User: The target is the essential protein Yae1 N-terminal domain-containing protein from Dialister sp.

Target sequence: MELQKYKTEGMQEGIEIGMKQGMEKGMEKGMEKGMEKGMEKKGRTVIMNLLKLNMPIDNIAAATESPIPYVKEIAREAGYSV

Starting antibody Fv, with heavy (HC) and light (LC) chains each numbered sequentially: VH: EVQLVESGGGLIQPGGSLRLSCAASGFTSSVYYMSWVRQAPGKGLEWVSVILVFGKTYYADSVKGRFTISRDNSKNTLYLQMSSLRAEDTAVYYCARDDLDGFDYWGQGTMVTVSS VL: DIQMTQSPFTLSASVGDRVTITCRASQSIGNNLNWYQQKPGKAPKLLIYAASNLQSGVPSRFSGSESGTDFTLTISSLQPEDFATYYCQQDGSWPDTFGQGTKVEIK

Here is the predicted structure of the unmutated complex.
Amino acid sequence: MELQKYKTEGMQEGIEIGMKQGMEKGMEKGMEKGMEKGMEKKGRTVIMNLLKLNMPIDNIAAATESPIPYVKEIAREAGYSV
Amino acid sequence: EVQLVESGGGLIQPGGSLRLSCAASGFTSSVYYMSWVRQAPGKGLEWVSVILVFGKTYYADSVKGRFTISRDNSKNTLYLQMSSLRAEDTAVYYCARDDLDGFDYWGQGTMVTVSS
Amino acid sequence: DIQMTQSPFTLSASVGDRVTITCRASQSIGNNLNWYQQKPGKAPKLLIYAASNLQSGVPSRFSGSESGTDFTLTISSLQPEDFATYYCQQDGSWPDTFGQGTKVEIK
Repeated sequence: MELQKYKTEGMQEGIEIGMKQGMEKGMEKGMEKGMEKGMEKKGRTVIMNLLKLNMPIDNIAAATESPIPYVKEIAREAGYSV
Repeated sequence: EVQLVESGGGLIQPGGSLRLSCAASGFTSSVYYMSWVRQAPGKGLEWVSVILVFGKTYYADSVKGRFTISRDNSKNTLYLQMSSLRAEDTAVYYCARDDLDGFDYWGQGTMVTVSS
Repeated sequence: DIQMTQSPFTLSASVGDRVTITCRASQSIGNNLNWYQQKPGKAPKLLIYAASNLQSGVPSRFSGSESGTDFTLTISSLQPEDFATYYCQQDGSWPDTFGQGTKVEIK
């Protein structure tokens, strides 16, 4: 009977789709945290390097597309006068 | 000299609300990820929520829709607004600083007891 | 969610013993594994970050290592002040997750 075969094949396909979607969702969550942490660490590194070059705070904020208050706080935490 | 001090815990009935505070000193909390982590009596640690530098937030599934993390940068203070509280929310609540390499500073915690 | 399975649950040891605690992640987490010490009535204290890096101010008898999804905290010579519960934590994916803890008891 072909109907039973189609039901079984549809069920099998649904299981395979569900497993693939579950893997992709898990990868997205891990990538999301990794991307957020990576962007933050890189952003701080660039700001710190520009501070070491004695770039003014306002210029650093513009160059890194960061809010001036954020750059000021990073500078203070690193021991720079702001 | 880094310090985190939680407050606002207490005894509350199920369905109630509380707001926890975490006063930070010795550092600028707005340039760190800040998290809430809880520990039920005699149990292990459970991550609850984080607020990122620019205000993006994430939550454990067990508290989504009921808890809201926030921060007042002018007061250097982290908050956790808890609502629709359940018995399973009973725990010591810690705030923790995340320097992207683990939770390097913790408060001493504030106890929340949810009981009839 | 990534589950962290910690073993043993309880460990009894004498001062001077080499102690190892293991933690297994349910999937790959790279080196995104931290170790904490917690004494009764106190907040956790960070010992090891990124699987193997010693946190500032932590005694050098503590070390961490990894092999695949298996992570180990080692105390090379147990001291009386090392009586505590130890937790591993993965911080590679939200939600962050902790192992269930290992209580180290001094004989």

Advisor: Every structure and effect here is a computational prediction, with no lab measurement behind it.

User: What do HC Ser30Thr and LC Trp94Tyr do?

Advisor: HC Ser30 grazes target Glu73, while LC Trp94 packs against target Lys33 and Glu36. The pair is predicted to diminish binding. No reliable pose emerges, though the smaller ring may cover those side chains less well.

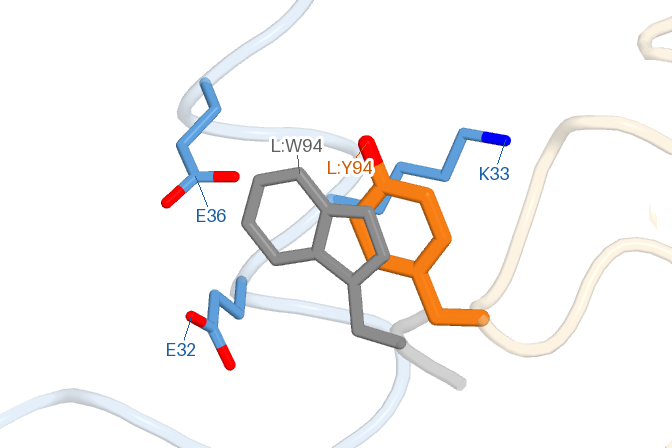
LC Trp94Tyr beside target Glu32, Lys33 and Glu36, with the old side chain gray, the new one orange and target residues blue. Each close-up shows one of several predicted models, with close polar atoms joined by dashes; the description keeps to bonds found in a majority of the models.

User: What about HC Tyr33Gly with LC Ser93Phe and Trp94Tyr?

Advisor: HC Tyr33 hydrogen-bonds to the backbone of target Glu36, LC Ser93 brushes target Lys29, Gly30 and Lys33, and LC Trp94 rests on Lys33 and Glu36. Predicted affinity is far lower. The pose is uncertain, but glycine cannot supply tyrosine's side-chain bond, which may contribute.

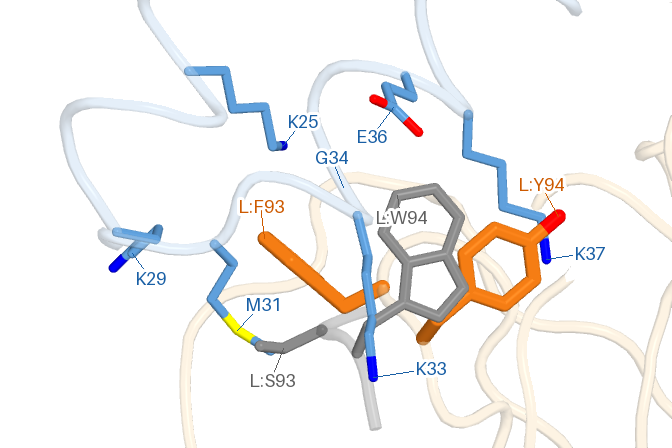
LC Ser93Phe and Trp94Tyr near target Lys29, Lys33 and Glu36.

User: And HC Tyr33Gly with HC Leu100Gly?

Advisor: HC Tyr33 bonds to target Glu36, and HC Leu100 lies against target Lys37, Glu40 and Lys41. This variant is predicted to diminish binding and lacks a dependable pose. Removing both side chains probably leaves a hollow against the target helix.

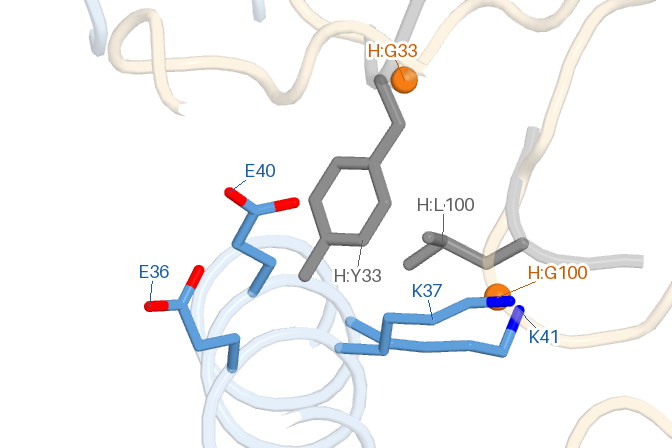
HC Leu100Gly and Tyr33Gly with target Glu36, Lys37, Glu40 and Lys41.

User: How do HC Thr28Val, HC Phe54Leu and LC Ser93Val fare?

Advisor: HC Thr28 hydrogen-bonds to target Glu73 and Glu77, HC Phe54 packs on target Pro67 and Tyr70, and LC Ser93 makes only glancing contact. Predicted affinity is essentially unchanged, so the starting design remains the current lead. HC Val28 keeps packing and a backbone bond to Glu77, HC Leu54 retains Tyr70, and LC Val93 grazes Lys33. Threonine's hydroxyl thus seems dispensable.

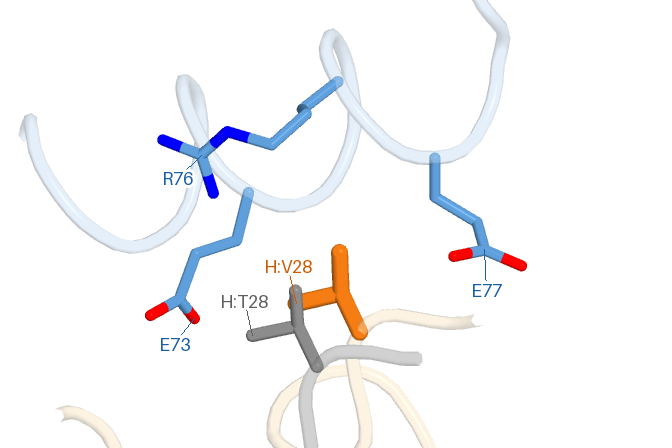
HC Thr28Val near target Glu73, Arg76 and Glu77.

User: What happens with HC Val53Thr and LC Ser93Asp?

Advisor: HC Val53 sits against target Glu40 and Tyr70, while LC Ser93 skims Lys29, Gly30 and Lys33. Together the mutations are predicted to boost binding, and both carry forward. HC Thr53 keeps the packing and hydrogen-bonds to Glu40, and LC Asp93 meets target Met31. A hydroxyl on a valine-sized side chain plausibly suits the neighboring carboxylate, though either mutation could be responsible.

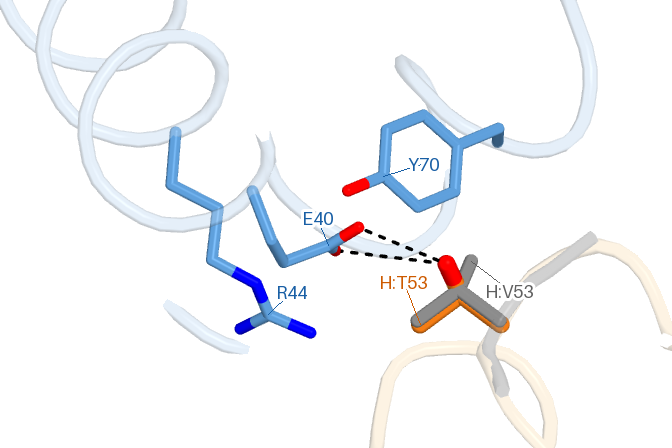
HC Val53Thr with target Glu40, Arg44 and Tyr70.

User: What about HC Thr53Ala with LC Asp91Asn?

Advisor: HC Thr53 bonds to target Glu40, and LC Asp91 forms a salt bridge with target Lys37. Predicted affinity is lower than the current lead's. Alanine scarcely reaches Glu40 or Tyr70, and neutral asparagine keeps the backbone bonds to Lys33 and Lys37 but loses the bridge. Both losses may matter.

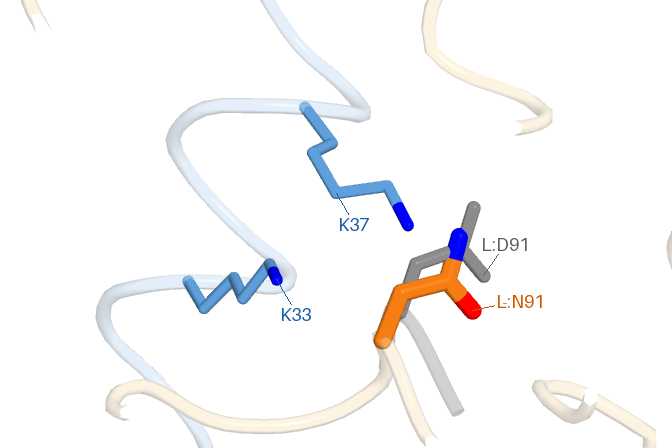
LC Asp91Asn beside target Lys33 and Lys37.

User: And HC Tyr33Gly with LC Gly92Glu?

Advisor: In the current lead, HC Tyr33 bonds to target Glu36 and packs on Glu40, while LC Gly92 lightly contacts target Met31, Lys33 and Gly34. The pair is predicted to diminish binding sharply. With no trustworthy pose, the lost ring and crowding by glutamate are only possible explanations.

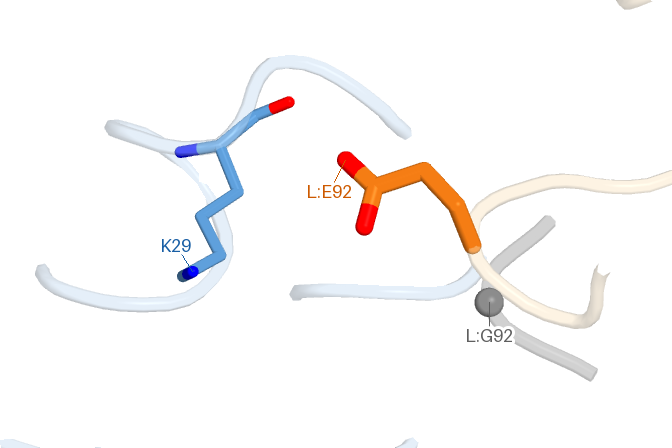
LC Gly92Glu near target Lys29.

User: What do LC Trp94Thr and Asp96Tyr do?

Advisor: LC Trp94 covers target Lys33 and Glu36, and LC Asp96 pairs with the charge of Lys33. Here predicted affinity is much lower. The placement is unresolved, but Lys33 presumably loses both aromatic cover and a charge partner.

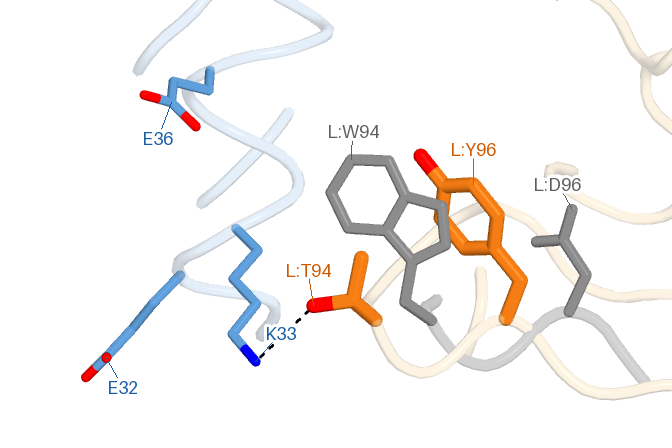
LC Trp94Thr and Asp96Tyr with target Glu32, Lys33 and Glu36.

User: How about HC Thr53Phe with LC Asp96Arg?

Advisor: HC Thr53 fits against target Glu40 and Tyr70, and LC Asp96 bridges to Lys33. This combination is predicted to diminish binding greatly, and yields no credible pose. Phenylalanine may be too bulky, and arginine would likely repel the lysine.

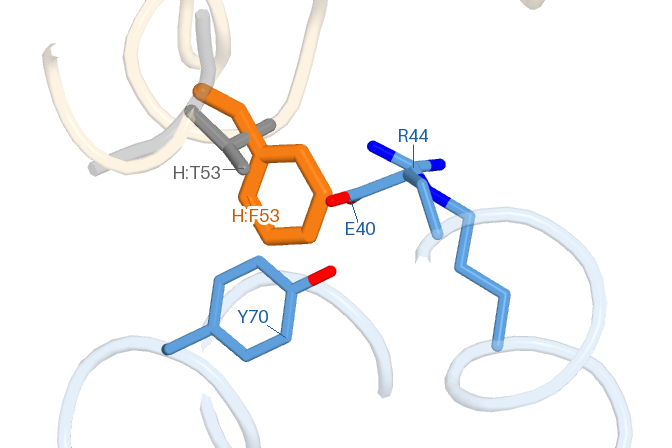
HC Thr53Phe laid onto the earlier design's pose, with target Glu40, Arg44 and Tyr70.

User: And HC Thr53Val with HC Leu100Asp?

Advisor: HC Thr53 bonds to target Glu40, while HC Leu100 packs along Lys37, Glu40 and Lys41 and makes a backbone bond to Lys41. Predicted affinity is lower, with the pose in doubt. Valine gives up the hydroxyl, and aspartate may put an unwelcome negative charge beside Glu40.

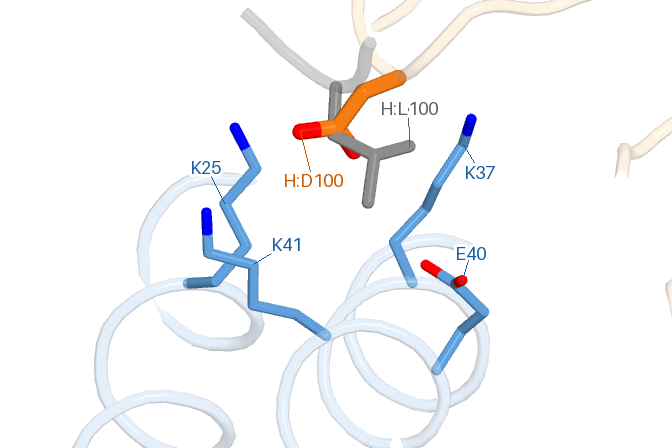
HC Leu100Asp with target Lys37, Glu40 and Lys41.

User: What about HC Leu100Val with LC Trp94Tyr?

Advisor: HC Leu100 contacts target Lys37, Glu40 and Lys41, and LC Trp94 contacts Lys33 and Glu36. Though chemically conservative, the mutations are predicted to diminish binding severely. No firm pose is available, but the smaller side chains may fall short of the long hydrocarbon stems of the lysines.

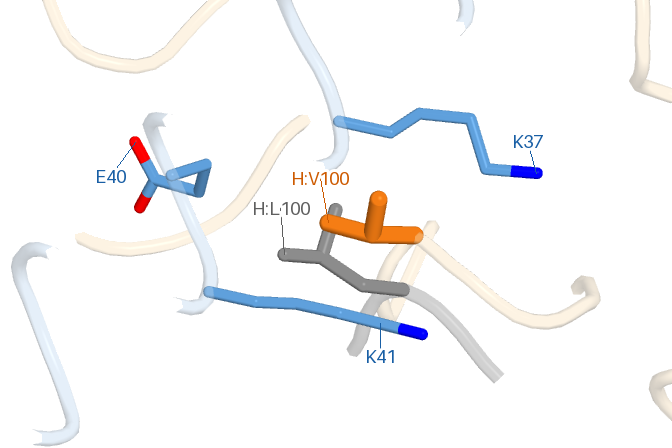
HC Leu100Val with target Lys37, Glu40 and Lys41.

User: What happens with HC Val31Ile and Tyr33Trp?

Advisor: HC Val31 packs on target Glu73, Ile74 and Glu77 and makes a backbone bond to Arg44, while HC Tyr33 engages Glu36 and Glu40. Predicted affinity is far higher, making this the current lead. Isoleucine keeps valine's contacts and adds Tyr70. Tryptophan spreads across target Lys33, Glu36 and Lys37 and hydrogen-bonds to Glu40. Fuller coverage of both helices probably helps, although the two contributions cannot be separated.

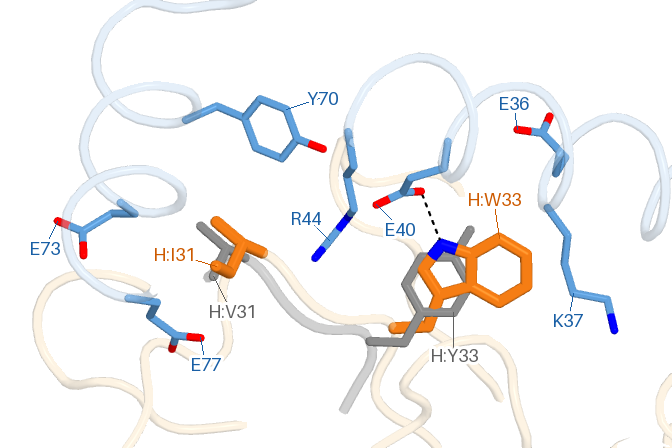
HC Val31Ile and Tyr33Trp with target Glu36, Lys37, Glu40, Tyr70 and Glu73.

User: How do HC Tyr58Phe, HC Asp101His and LC Trp94Arg fare?

Advisor: HC Tyr58 hydrogen-bonds to target Glu32, HC Asp101 bridges to Lys41, and LC Trp94 now spans Glu32, Lys33 and Glu36. The trio is predicted to diminish binding. Phenylalanine loses the hydrogen bond, and histidine merely packs on Lys41. Arginine gains a salt bridge to Glu36 but sits near positive Lys33, so the costs apparently outweigh that gain.

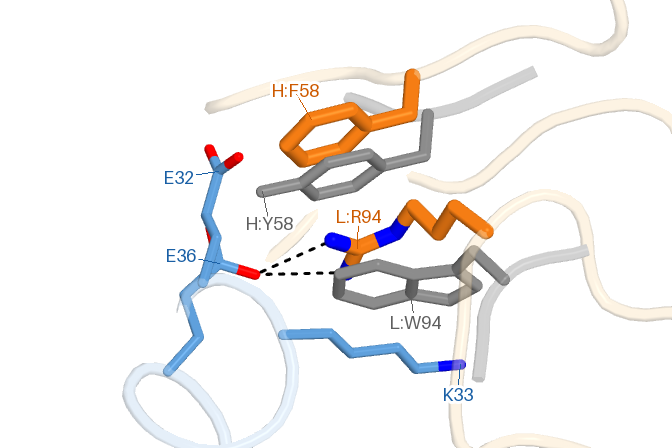
LC Trp94Arg and HC Tyr58Phe with target Glu32, Lys33 and Glu36.

User: And HC Phe54Ile with LC Asp96Glu?

Advisor: HC Phe54 rests on target Pro67 and Tyr70, and LC Asp96 pairs with Lys33. Predicted affinity comes out lower. Glutamate preserves the bridge, but isoleucine leaves both Pro67 and Tyr70, whereas the earlier leucine kept Tyr70. That loss may contribute, as may vanished hydrogen bonds to target Glu40 and Lys37.

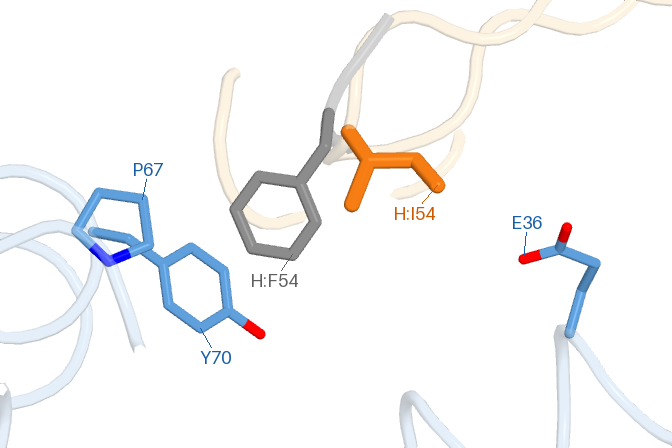
HC Phe54Ile with target Glu36, Pro67 and Tyr70.

User: What about HC Thr28Ser with LC Ile29Val and Asn32Asp?

Advisor: HC Thr28 bonds to target Glu73 and Glu77, LC Ile29 has no lasting target contact, and LC Asn32 hydrogen-bonds to Lys37. The variant is predicted to boost binding and becomes the current lead. HC Ser28 only grazes Glu73 and LC Val29 stays off the interface, but LC Asp32 forms salt bridges with target Lys29 and Lys37. That charge pairing is the likeliest reason, though it is not tried alone.

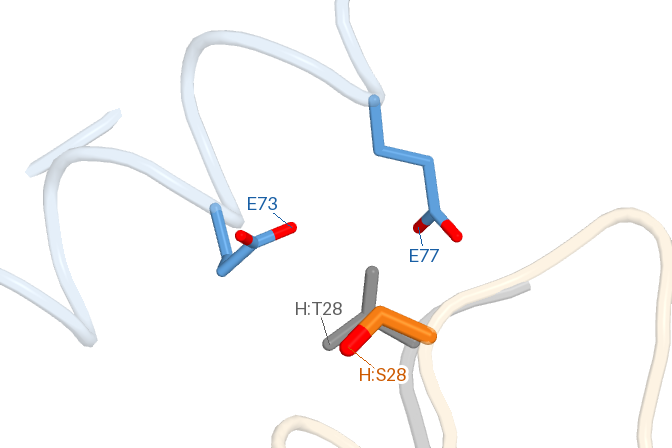
HC Thr28Ser near target Glu73 and Glu77.

User: And HC Phe27His with LC Asp96Leu?

Advisor: HC Phe27 brushes target Glu77, and LC Asp96 bridges to Lys33. Predicted affinity is lower than the current lead's. Histidine remains peripheral, while leucine packs on Lys33 without balancing its charge, probably a poor trade.

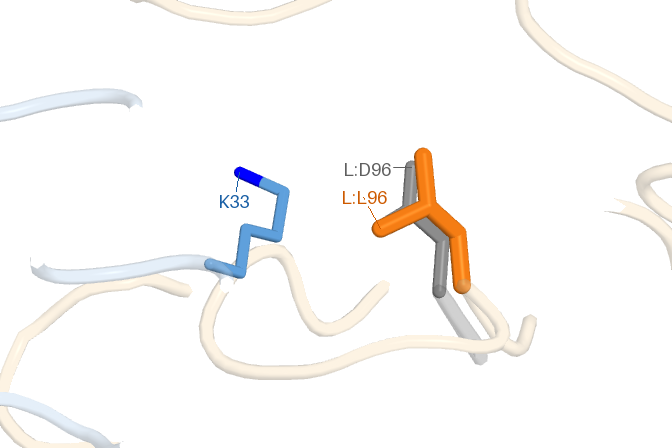
LC Asp96Leu beside target Lys33.

User: Which design comes out best, and what does this target want?

Advisor: The best carries HC Thr28Ser, Val31Ile, Tyr33Trp and Val53Thr, plus LC Ile29Val, Ser93Asp and Asn32Asp. Its predicted affinity is far higher than the starting design's, and its interface is modelled with confidence.

Final sequence: VH: EVQLVESGGGLIQPGGSLRLSCAASGFSSSIYWMSWVRQAPGKGLEWVSVILTFGKTYYADSVKGRFTISRDNSKNTLYLQMSSLRAEDTAVYYCARDDLDGFDYWGQGTMVTVSS VL: DIQMTQSPFTLSASVGDRVTITCRASQSVGNDLNWYQQKPGKAPKLLIYAASNLQSGVPSRFSGSESGTDFTLTISSLQPEDFATYYCQQDGDWPDTFGQGTKVEIK

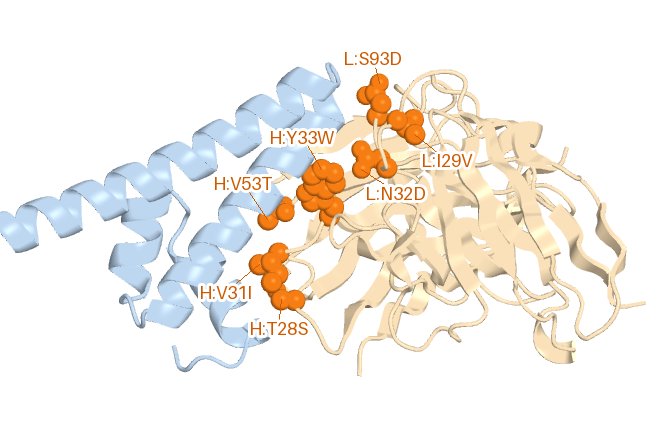
The final complex, with the target pale blue, the binder pale orange and side chains that differ from the start as orange spheres.

The predictions favor broad packing along the target's charged helix, with tryptophans at HC 33 and LC 94 and leucine at HC 100. Around target Tyr70, they favor isoleucine at HC 31 and phenylalanine at HC 54, though leucine seems tolerated at the latter. Hydroxyls at HC Thr53 and Tyr58 suit target Glu40 and Glu32, while aspartates at LC 32, 91 and 96 and HC 101 complement target Lys29, Lys33, Lys37 and Lys41.

They disfavor shrinking the central packing residues, adding bulk at HC 53, removing those acidic partners, or placing positive charge near target Lys33. Because every variant combines mutations, each single-position preference remains an inference.